Researcher: The target is a nucleotidyltransferase family protein from Phenylobacterium: MMRRDEAIRRLKRGRRRLADLGVGRLFLYGSVARDQAAAGSDVDLLVDPADPAFSIFTLARVQQTCADLLGAPADVHDYDGYVRLAEFNRRVTPDLIRVF

The starting minibinder is: HPSEEELRRQEEDFFESVQLAVEYILGRPEHYAYPLRRLERDTERFLRNHPVTKAFSRRLARYLEELARKYGDPDLRRGFRRTKRVVERIARQ

Co-folded model of the target and the binder:
């Protein structure tokens, strides 16, 4: 099981790697943010890109990089995907924790 | 003018990036249409700004066609083929 504080610590260690990919701000949400994750749960992340040219290729590499840093599966969205999913927006906003 | 080795590295890196994007898309079965449109746009942007060989374009188009044939979901089939058509169109220019 991934604990909230551990996830935050691991992601912070990778801040430079993520910034080099174009991540501006990174947020944790979902069951890990609530410290309620089950074994095998994905770590839910929201990226606010630093660069408006943030592509799906970059997004996929960010997801891979986050999974590597966490040693667990990551489920990463950016603002573009976030805005297009109204249900996602309602579910995500109450739990957001800014990692950096 | 990129050297031959620089071009080869760029092509290999881009192909890997497409593979990772495909994995990202396939991990979200309820939301294929938007990421597939994003794949199409972002592939076009890359290919218009970074020269690739015609051999690479054929390889990439073949890969996208293989994906389209592999999955029964109509959004996946149409989406990968839209990106394939972009690759083919730019290769002819």
């Amino acid at each position: 099981m991934m604990r909230r504080d551990e996830a935050i610590r691991r992601l912070k260690r990778g801040r430079r790697r993520l910034a080099d990919l174009g991540v501006g701000r990174l947020f944790l949400y979902g069951s890990v943010a609530r410290d309620q994750a089950a074994a095998g749960s994905d770590v839910d992340l929201l990226v606010d890109p630093a660069d408006p040219a943030f592509s799906i290729f970059t997004l996929a590499r960010v997801q891979q990089t986050c999974a590597d840093l966490l040693g667990a599966p990551a489920d990463v969205h950016d603002y573009d995907g976030y805005v297009r999913l109204a249900e996602f927006n309602r579910r995500v906003t109450p739990d957001l924790i800014r990692v950096f | 003018h990129p050297s031959e080795e620089e071009l080869r590295r760029q092509e290999e890196d881009f192909f890997e990036s497409v593979q990772l994007a495909v994995e990202y898309i396939l991990g979200r079965p309820e939301h294929y249409a938007y990421p597939l449109r994003r794949l199409e746009r972002d592939t076009e942007r890359f290919l218009r700004n970074h020269p690739v060989t015609k051999a690479f374009s054929r390889r990439l188009a073949r890969y996208l066609e293989e994906l389209a044939r592999k999955y029964g979901d109509p959004d996946l089939r149409r989406g990968f083929r839209r990106t394939k058509r972009v690759v083919e169109r730019i290769a002819r220019q």

Modeller: All structures here are computed, and the effects on binding are predictions that no experiment has tested.

Researcher: The first step gives the binder leucine in place of Pro2 and glutamate in place of Arg48. What happens?

Modeller: It scores about level with the start, which remains the incumbent. Neither position has a steady contact with the target, before or after.

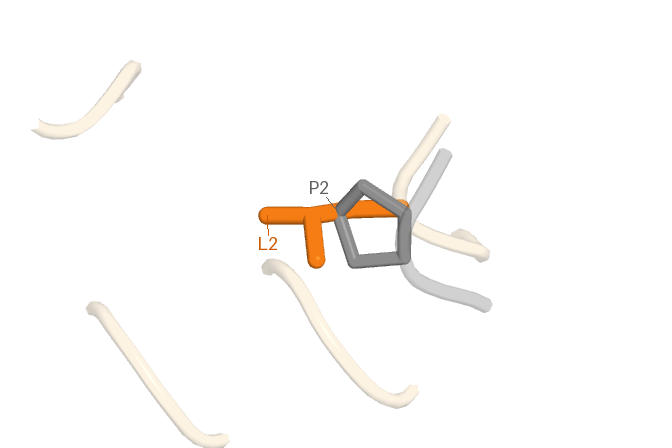
Leucine in place of Pro2, with old side chains gray, new ones orange and target residues blue, though none is close enough to appear here. The close-ups each come from a single predicted structure, whose polar contacts are dashed; some don't hold up in repeat predictions, and the text doesn't count them.

Researcher: What about histidine in place of Arg28 and tyrosine in place of His31, in the binder's loop?

Modeller: The predicted effect is neutral, so neither is kept. Arg28 forms a salt bridge with target Asp75 and hydrogen bonds to Gln63 and the Val76 backbone; histidine bonds only to Asp75. Tyr31 reaches target Leu85, perhaps compensating.

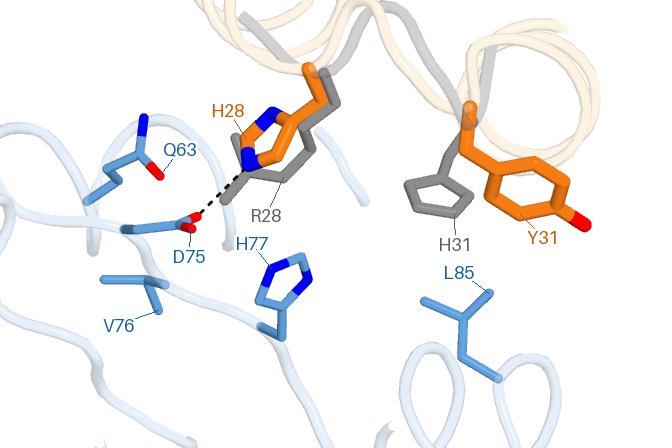
Histidine in place of Arg28 and tyrosine in place of His31, with target Gln63, Asp75 and Leu85.

Researcher: And tyrosine in place of Ala21 with phenylalanine in place of Tyr24, in the first helix?

Modeller: That ranks far worse. The binder shifts, and position 21 loses target Phe57. Tyr24 lies against target Ile56, Leu59, Ala60 and Gln63 and bonds to the Val76 backbone, whereas phenylalanine meets only His77. Crowding at 21, the missing hydroxyl at 24, or both could be responsible.

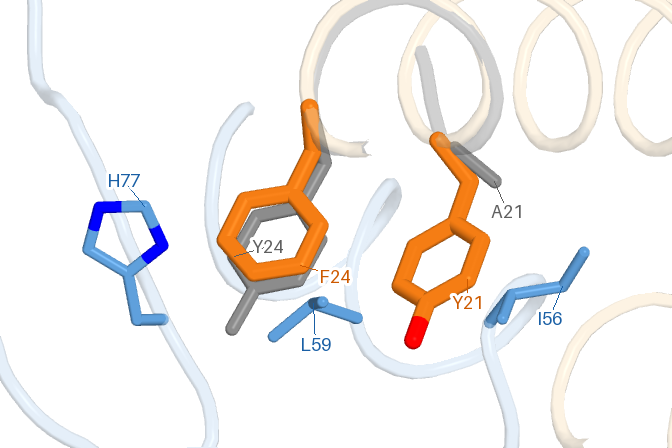
Tyrosine in place of Ala21 and phenylalanine in place of Tyr24, the old binder overlaid on the new pose, with target Ile56, Leu59 and His77.

Researcher: In the second helix, glutamate in place of Tyr34 and phenylalanine in place of Arg38?

Modeller: A predicted loss. Position 34 lets go of target Asp80 and Arg84. Phe38 still touches target Ile56 but lacks arginine's salt bridge to Asp78 and bond to the Phe54 backbone. Making the binder more negative beside these aspartates plausibly hurts.

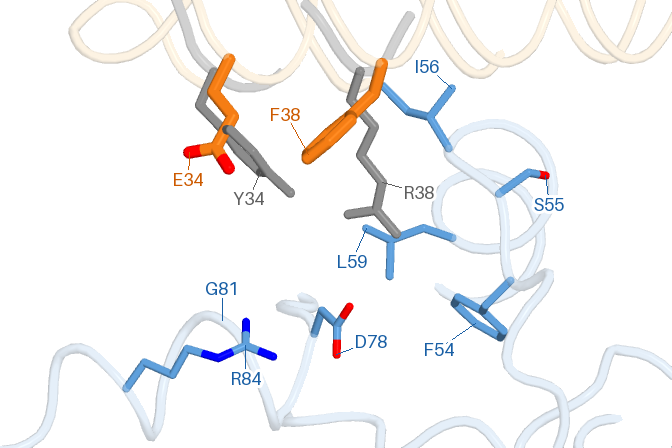
Glutamate in place of Tyr34 and phenylalanine in place of Arg38, with target Ile56, Asp78 and Arg84.

Researcher: How does tyrosine in place of Ser17 fare with leucine in place of Arg28?

Modeller: It scores below the incumbent. Tyr17 preserves serine's contacts with target Phe57 and Arg61, though binder Leu20 loses Arg61. Leu28 only grazes target His77, and its inability to replace arginine's polar bonds may be the cost.

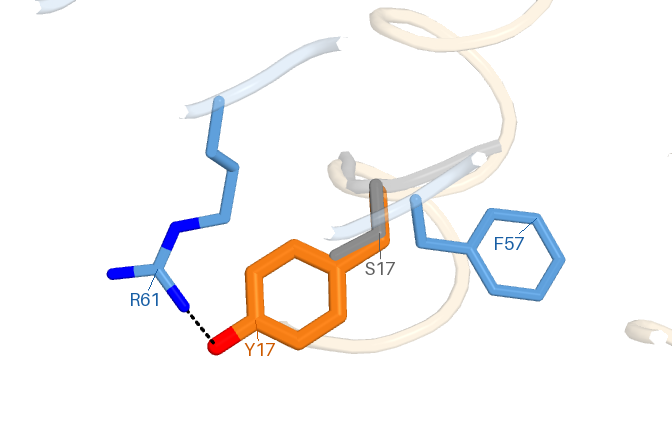
Tyrosine in place of Ser17, with target Phe57 and Arg61.

Researcher: Methionine in place of both Glu16 and Tyr34?

Modeller: The ranking hardly moves, and the incumbent stays. Position 16 gives up a marginal contact with target Arg61. Met34 loses target Asp80 and Arg84 and just brushes Gly81, so tyrosine's contacts seem dispensable here.

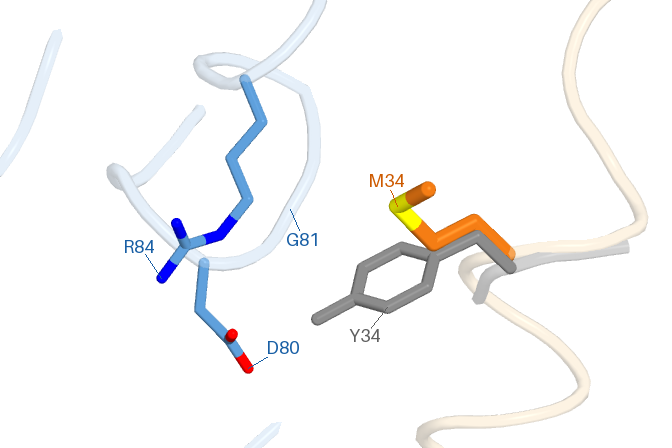
Methionine in place of Tyr34, with target Asp80, Gly81 and Arg84.

Researcher: Leucine in place of Glu16 and alanine in place of Ser17?

Modeller: No appreciable change is predicted, and neither is kept. Leu16 has no steady partner. Ala17 stays against target Phe57 without serine's hydrogen bond to Arg61, suggesting that bond matters little.

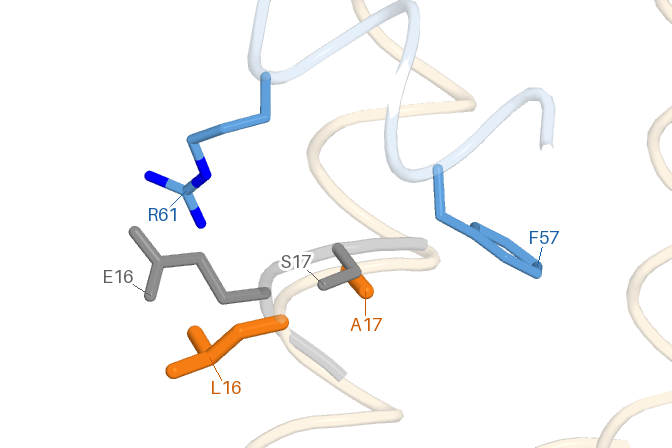
Leucine in place of Glu16 and alanine in place of Ser17, with target Phe57 and Arg61.

Researcher: What comes of isoleucine in place of Tyr24 and phenylalanine in place of Thr43?

Modeller: It roughly ties with the incumbent, which stands. Ile24 retains target Leu59, Ala60 and Gln63 but loses Ile56 and the Val76 bond. Phe43 settles against target Phe57, which threonine scarcely reaches, so the mutations may offset each other.

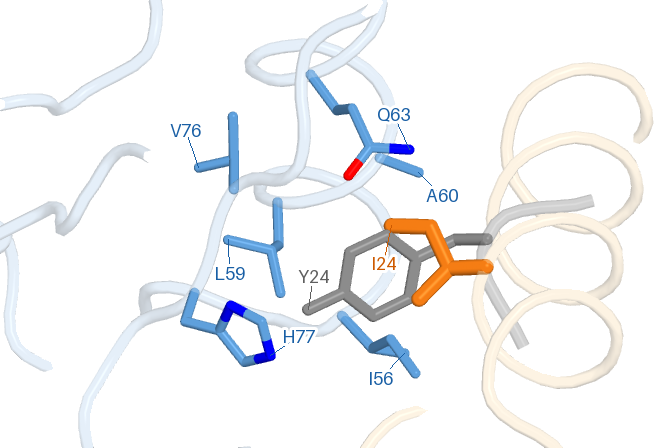
Isoleucine in place of Tyr24, with target Leu59, Ala60, Gln63 and Val76.

Researcher: Proline in place of Ala21 and asparagine in place of Arg28?

Modeller: The predicted loss is large. Pro21 still touches target Ile56 and Phe57 and adds Ala60, but proline lacks a backbone amide hydrogen and may distort the helix. Asn28 also trades arginine's polar bonds for faint contact with target Asp75 and His77.

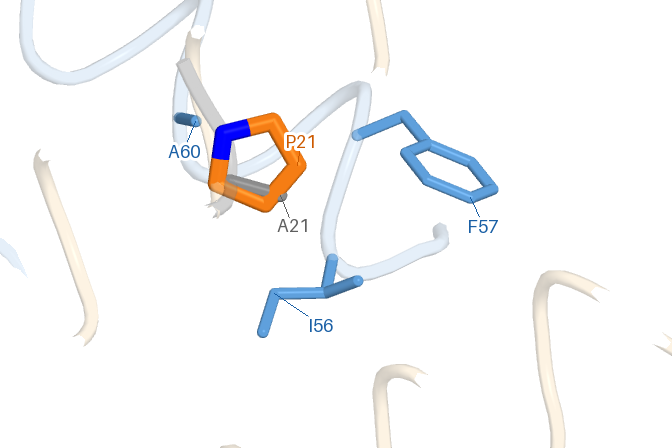
Proline in place of Ala21, with target Ile56, Phe57 and Ala60.

Researcher: Glutamate in place of both Asp13 and Leu20?

Modeller: That ranks about the same and is not carried forward. Glu13 loses a slight touch on target Arg61. Glu20 exchanges leucine's packing against target Arg61 and Gln64 for a salt bridge to Arg61, apparently an even trade.

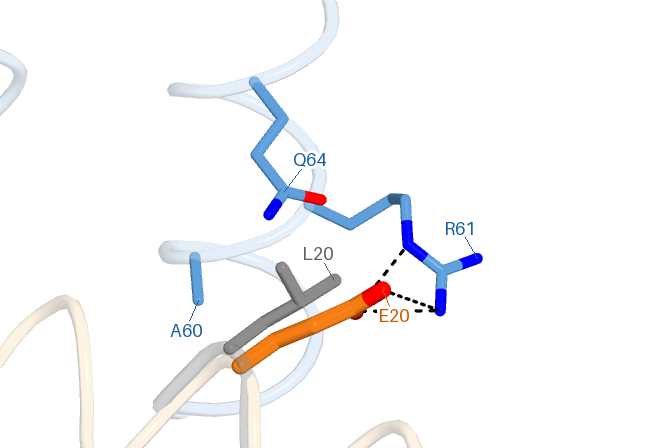
Glutamate in place of Leu20, with target Ala60, Arg61 and Gln64.

Researcher: Asparagine in place of Ser17 and glutamate in place of Asp42?

Modeller: The predicted effect is negative. Asn17 keeps serine's contacts, and Glu42, like aspartate, meets target Ser55, Ile56 and Phe57 and bonds to the Ile56 backbone. However, the longer acid approaches target Asp80 and may be repelled. Binder Arg38 also loses its bond to target Phe54.

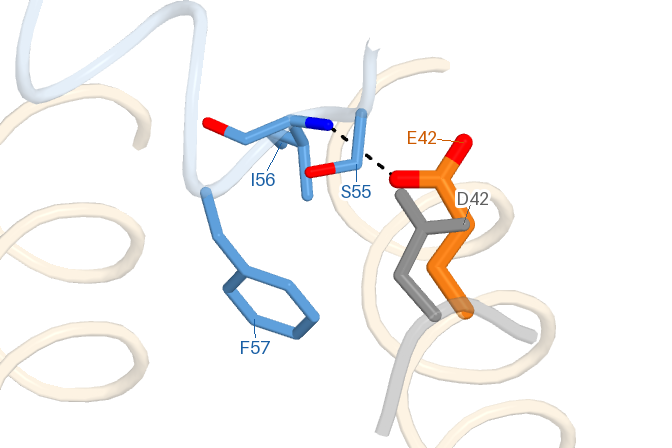
Glutamate in place of Asp42, with target Ser55, Ile56 and Phe57.

Researcher: Alanine in place of Ser17 and phenylalanine in place of Pro35?

Modeller: This step scores above the incumbent and replaces it. Ala17 keeps target Phe57 while dropping the Arg61 bond. Phe35 rests against target Ile56, which proline only skims, and binder Tyr34 gains a bond to the target's Gly81 backbone. Better hydrophobic cover may outweigh the bonds to the target backbone that binder Arg28 and Arg38 lose, though neither mutation is tested alone.

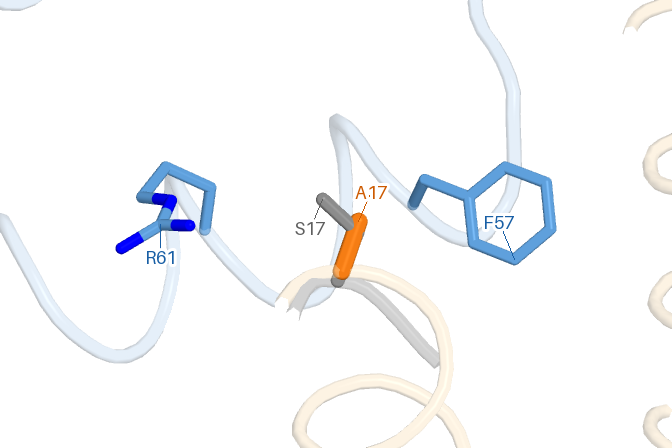
Alanine in place of Ser17, with target Phe57 and Arg61.

Researcher: On that design, serine in place of Ile25 and lysine in place of Arg28?

Modeller: It scores far below the incumbent. Position 25 loses target Ile56, as does binder Ala21. Lys28 maintains the salt bridge to target Asp75 but not the Gln63 bond. Uncovering the hydrophobic Ile56 is a likely contributor.

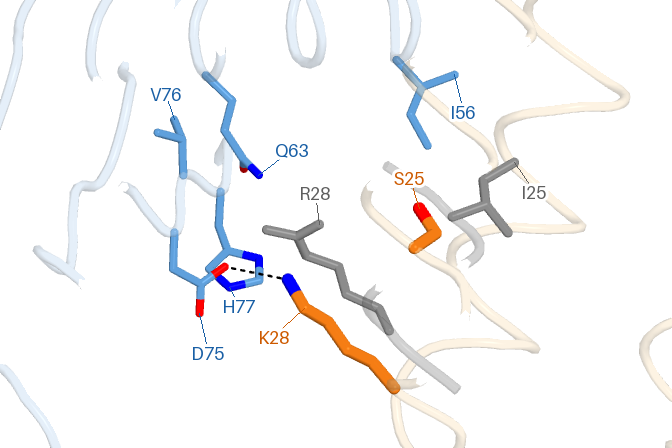
Serine in place of Ile25 and lysine in place of Arg28, with target Ile56, Gln63 and Asp75.

Researcher: Threonine in place of Tyr24 and methionine in place of Tyr34?

Modeller: A large predicted loss. Thr24 surrenders tyrosine's packing and its bond to target Val76, leaving a bond from its own backbone to target Gln63. Met34 touches target Gly81 but loses Arg84 and the hydrogen bonds. Methionine was tolerated earlier, which casts suspicion on Thr24, although the background differs.

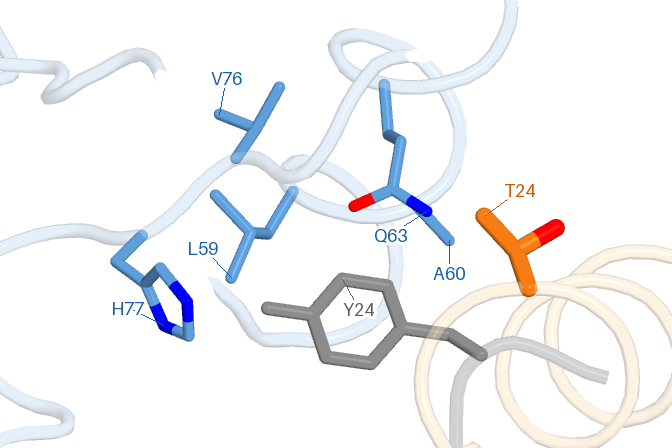
Threonine in place of Tyr24, with target Leu59, Ala60, Gln63 and Val76.

Researcher: Leucine in place of Arg38 and glutamine in place of Leu39?

Modeller: The pair ranks worse. Leu38 keeps target Ile56 but cannot pair with Asp78, and polar Gln39 only brushes target Phe57, where leucine sits snugly. Either the lost charge pairing or the looser packing could explain it.

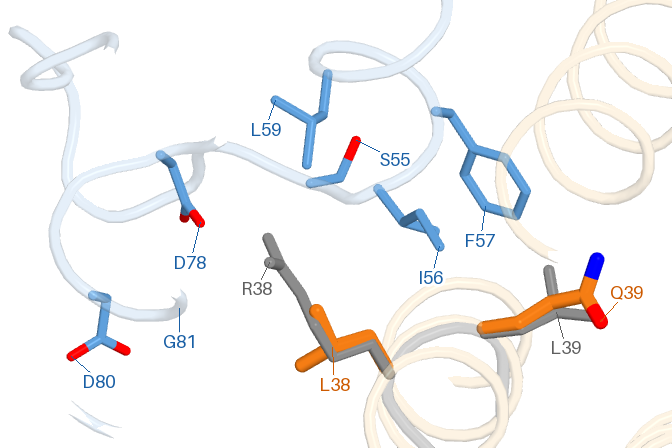
Leucine in place of Arg38 and glutamine in place of Leu39, with target Ile56, Phe57 and Asp78.

Researcher: Threonine in place of Tyr24 again, now with histidine in place of Tyr34?

Modeller: The predicted effect is negative, though less so than with methionine. Thr24 hardly reaches target Ala60 and Gln63. His34 loses target Asp80 and Arg84 but preserves the Gly81 backbone bond, which may soften the loss.

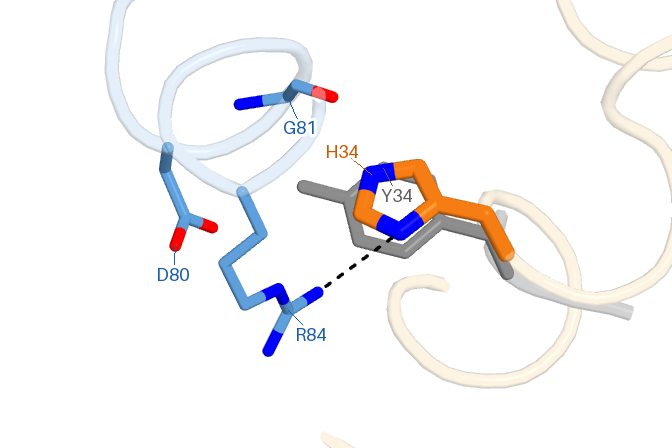
Histidine in place of Tyr34, with target Asp80, Gly81 and Arg84.

Researcher: What about histidine in place of Arg28 and tyrosine in place of His31 on this incumbent?

Modeller: A predicted gain, and both mutations are kept. His28 hydrogen bonds to target Asp75, replacing arginine's salt bridge and Gln63 bond. Position 31 retains target Leu85 and adds His77, which binder Phe35 now touches too. This pair was neutral earlier; it may help now because Phe35 is present and Arg28 has already lost its bond to target Val76.

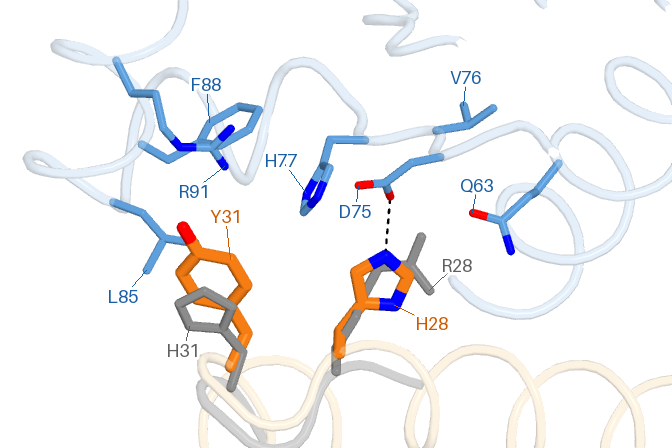
Histidine in place of Arg28 and tyrosine in place of His31, with target Asp75, His77 and Leu85.

Researcher: Isoleucine in place of Leu20 and arginine in place of Ile25?

Modeller: That ranks far worse. Ile20 keeps target Ala60 and Gln64 but loses Arg61. Arg25 leaves target Ile56 for His77 and the Val76 backbone, while binder Ala21 loses target Ile56 and Phe57. The new contacts seem a poor substitute for hydrophobic packing.

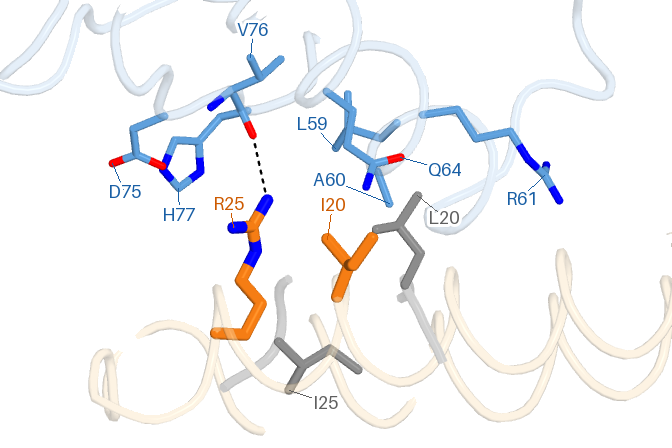
Isoleucine in place of Leu20 and arginine in place of Ile25, with target Ala60, Gln64, Val76 and His77.

Researcher: Which design is best overall?

Modeller: The one carrying Ala17, His28, Tyr31 and Phe35. It ranks far better than the start, with a confidently predicted interface: HPSEEELRRQEEDFFEAVQLAVEYILGHPEYYAYFLRRLERDTERFLRNHPVTKAFSRRLARYLEELARKYGDPDLRRGFRRTKRVVERIARQ

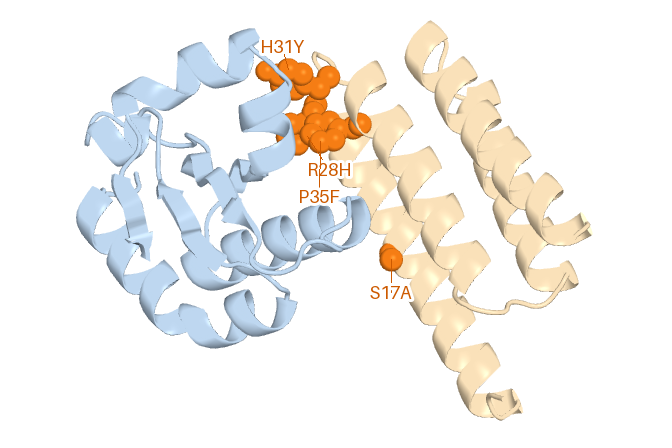
The final complex, target pale blue and binder pale orange, with side chains that differ from the start as orange spheres.

Researcher: What does this target want from a binder?

Modeller: The predictions favor hydrophobic cover over target Ile56 and Phe57, supplied by binder Phe14, Val18, Ile25, Phe35 and Leu39, with small alanines at 17 and 21. They also favor a bulky residue such as tyrosine at 24, against target Leu59, Ala60 and Gln63, and aromatic rings at 31 and 35 beside target His77. Around this core, binder His28, Tyr34, Arg38 and Asp42 offer polar partners to target Asp75, Asp80, Asp78 and the Ile56 backbone, respectively.

Because the mutations come in pairs, individual blame is uncertain. Still, the predictions argue against binder tyrosine or proline at 21, threonine at 24, polar residues at 25 or 39, losing the positive charge at 38, and glutamate at 34 or 42, near the target's aspartates.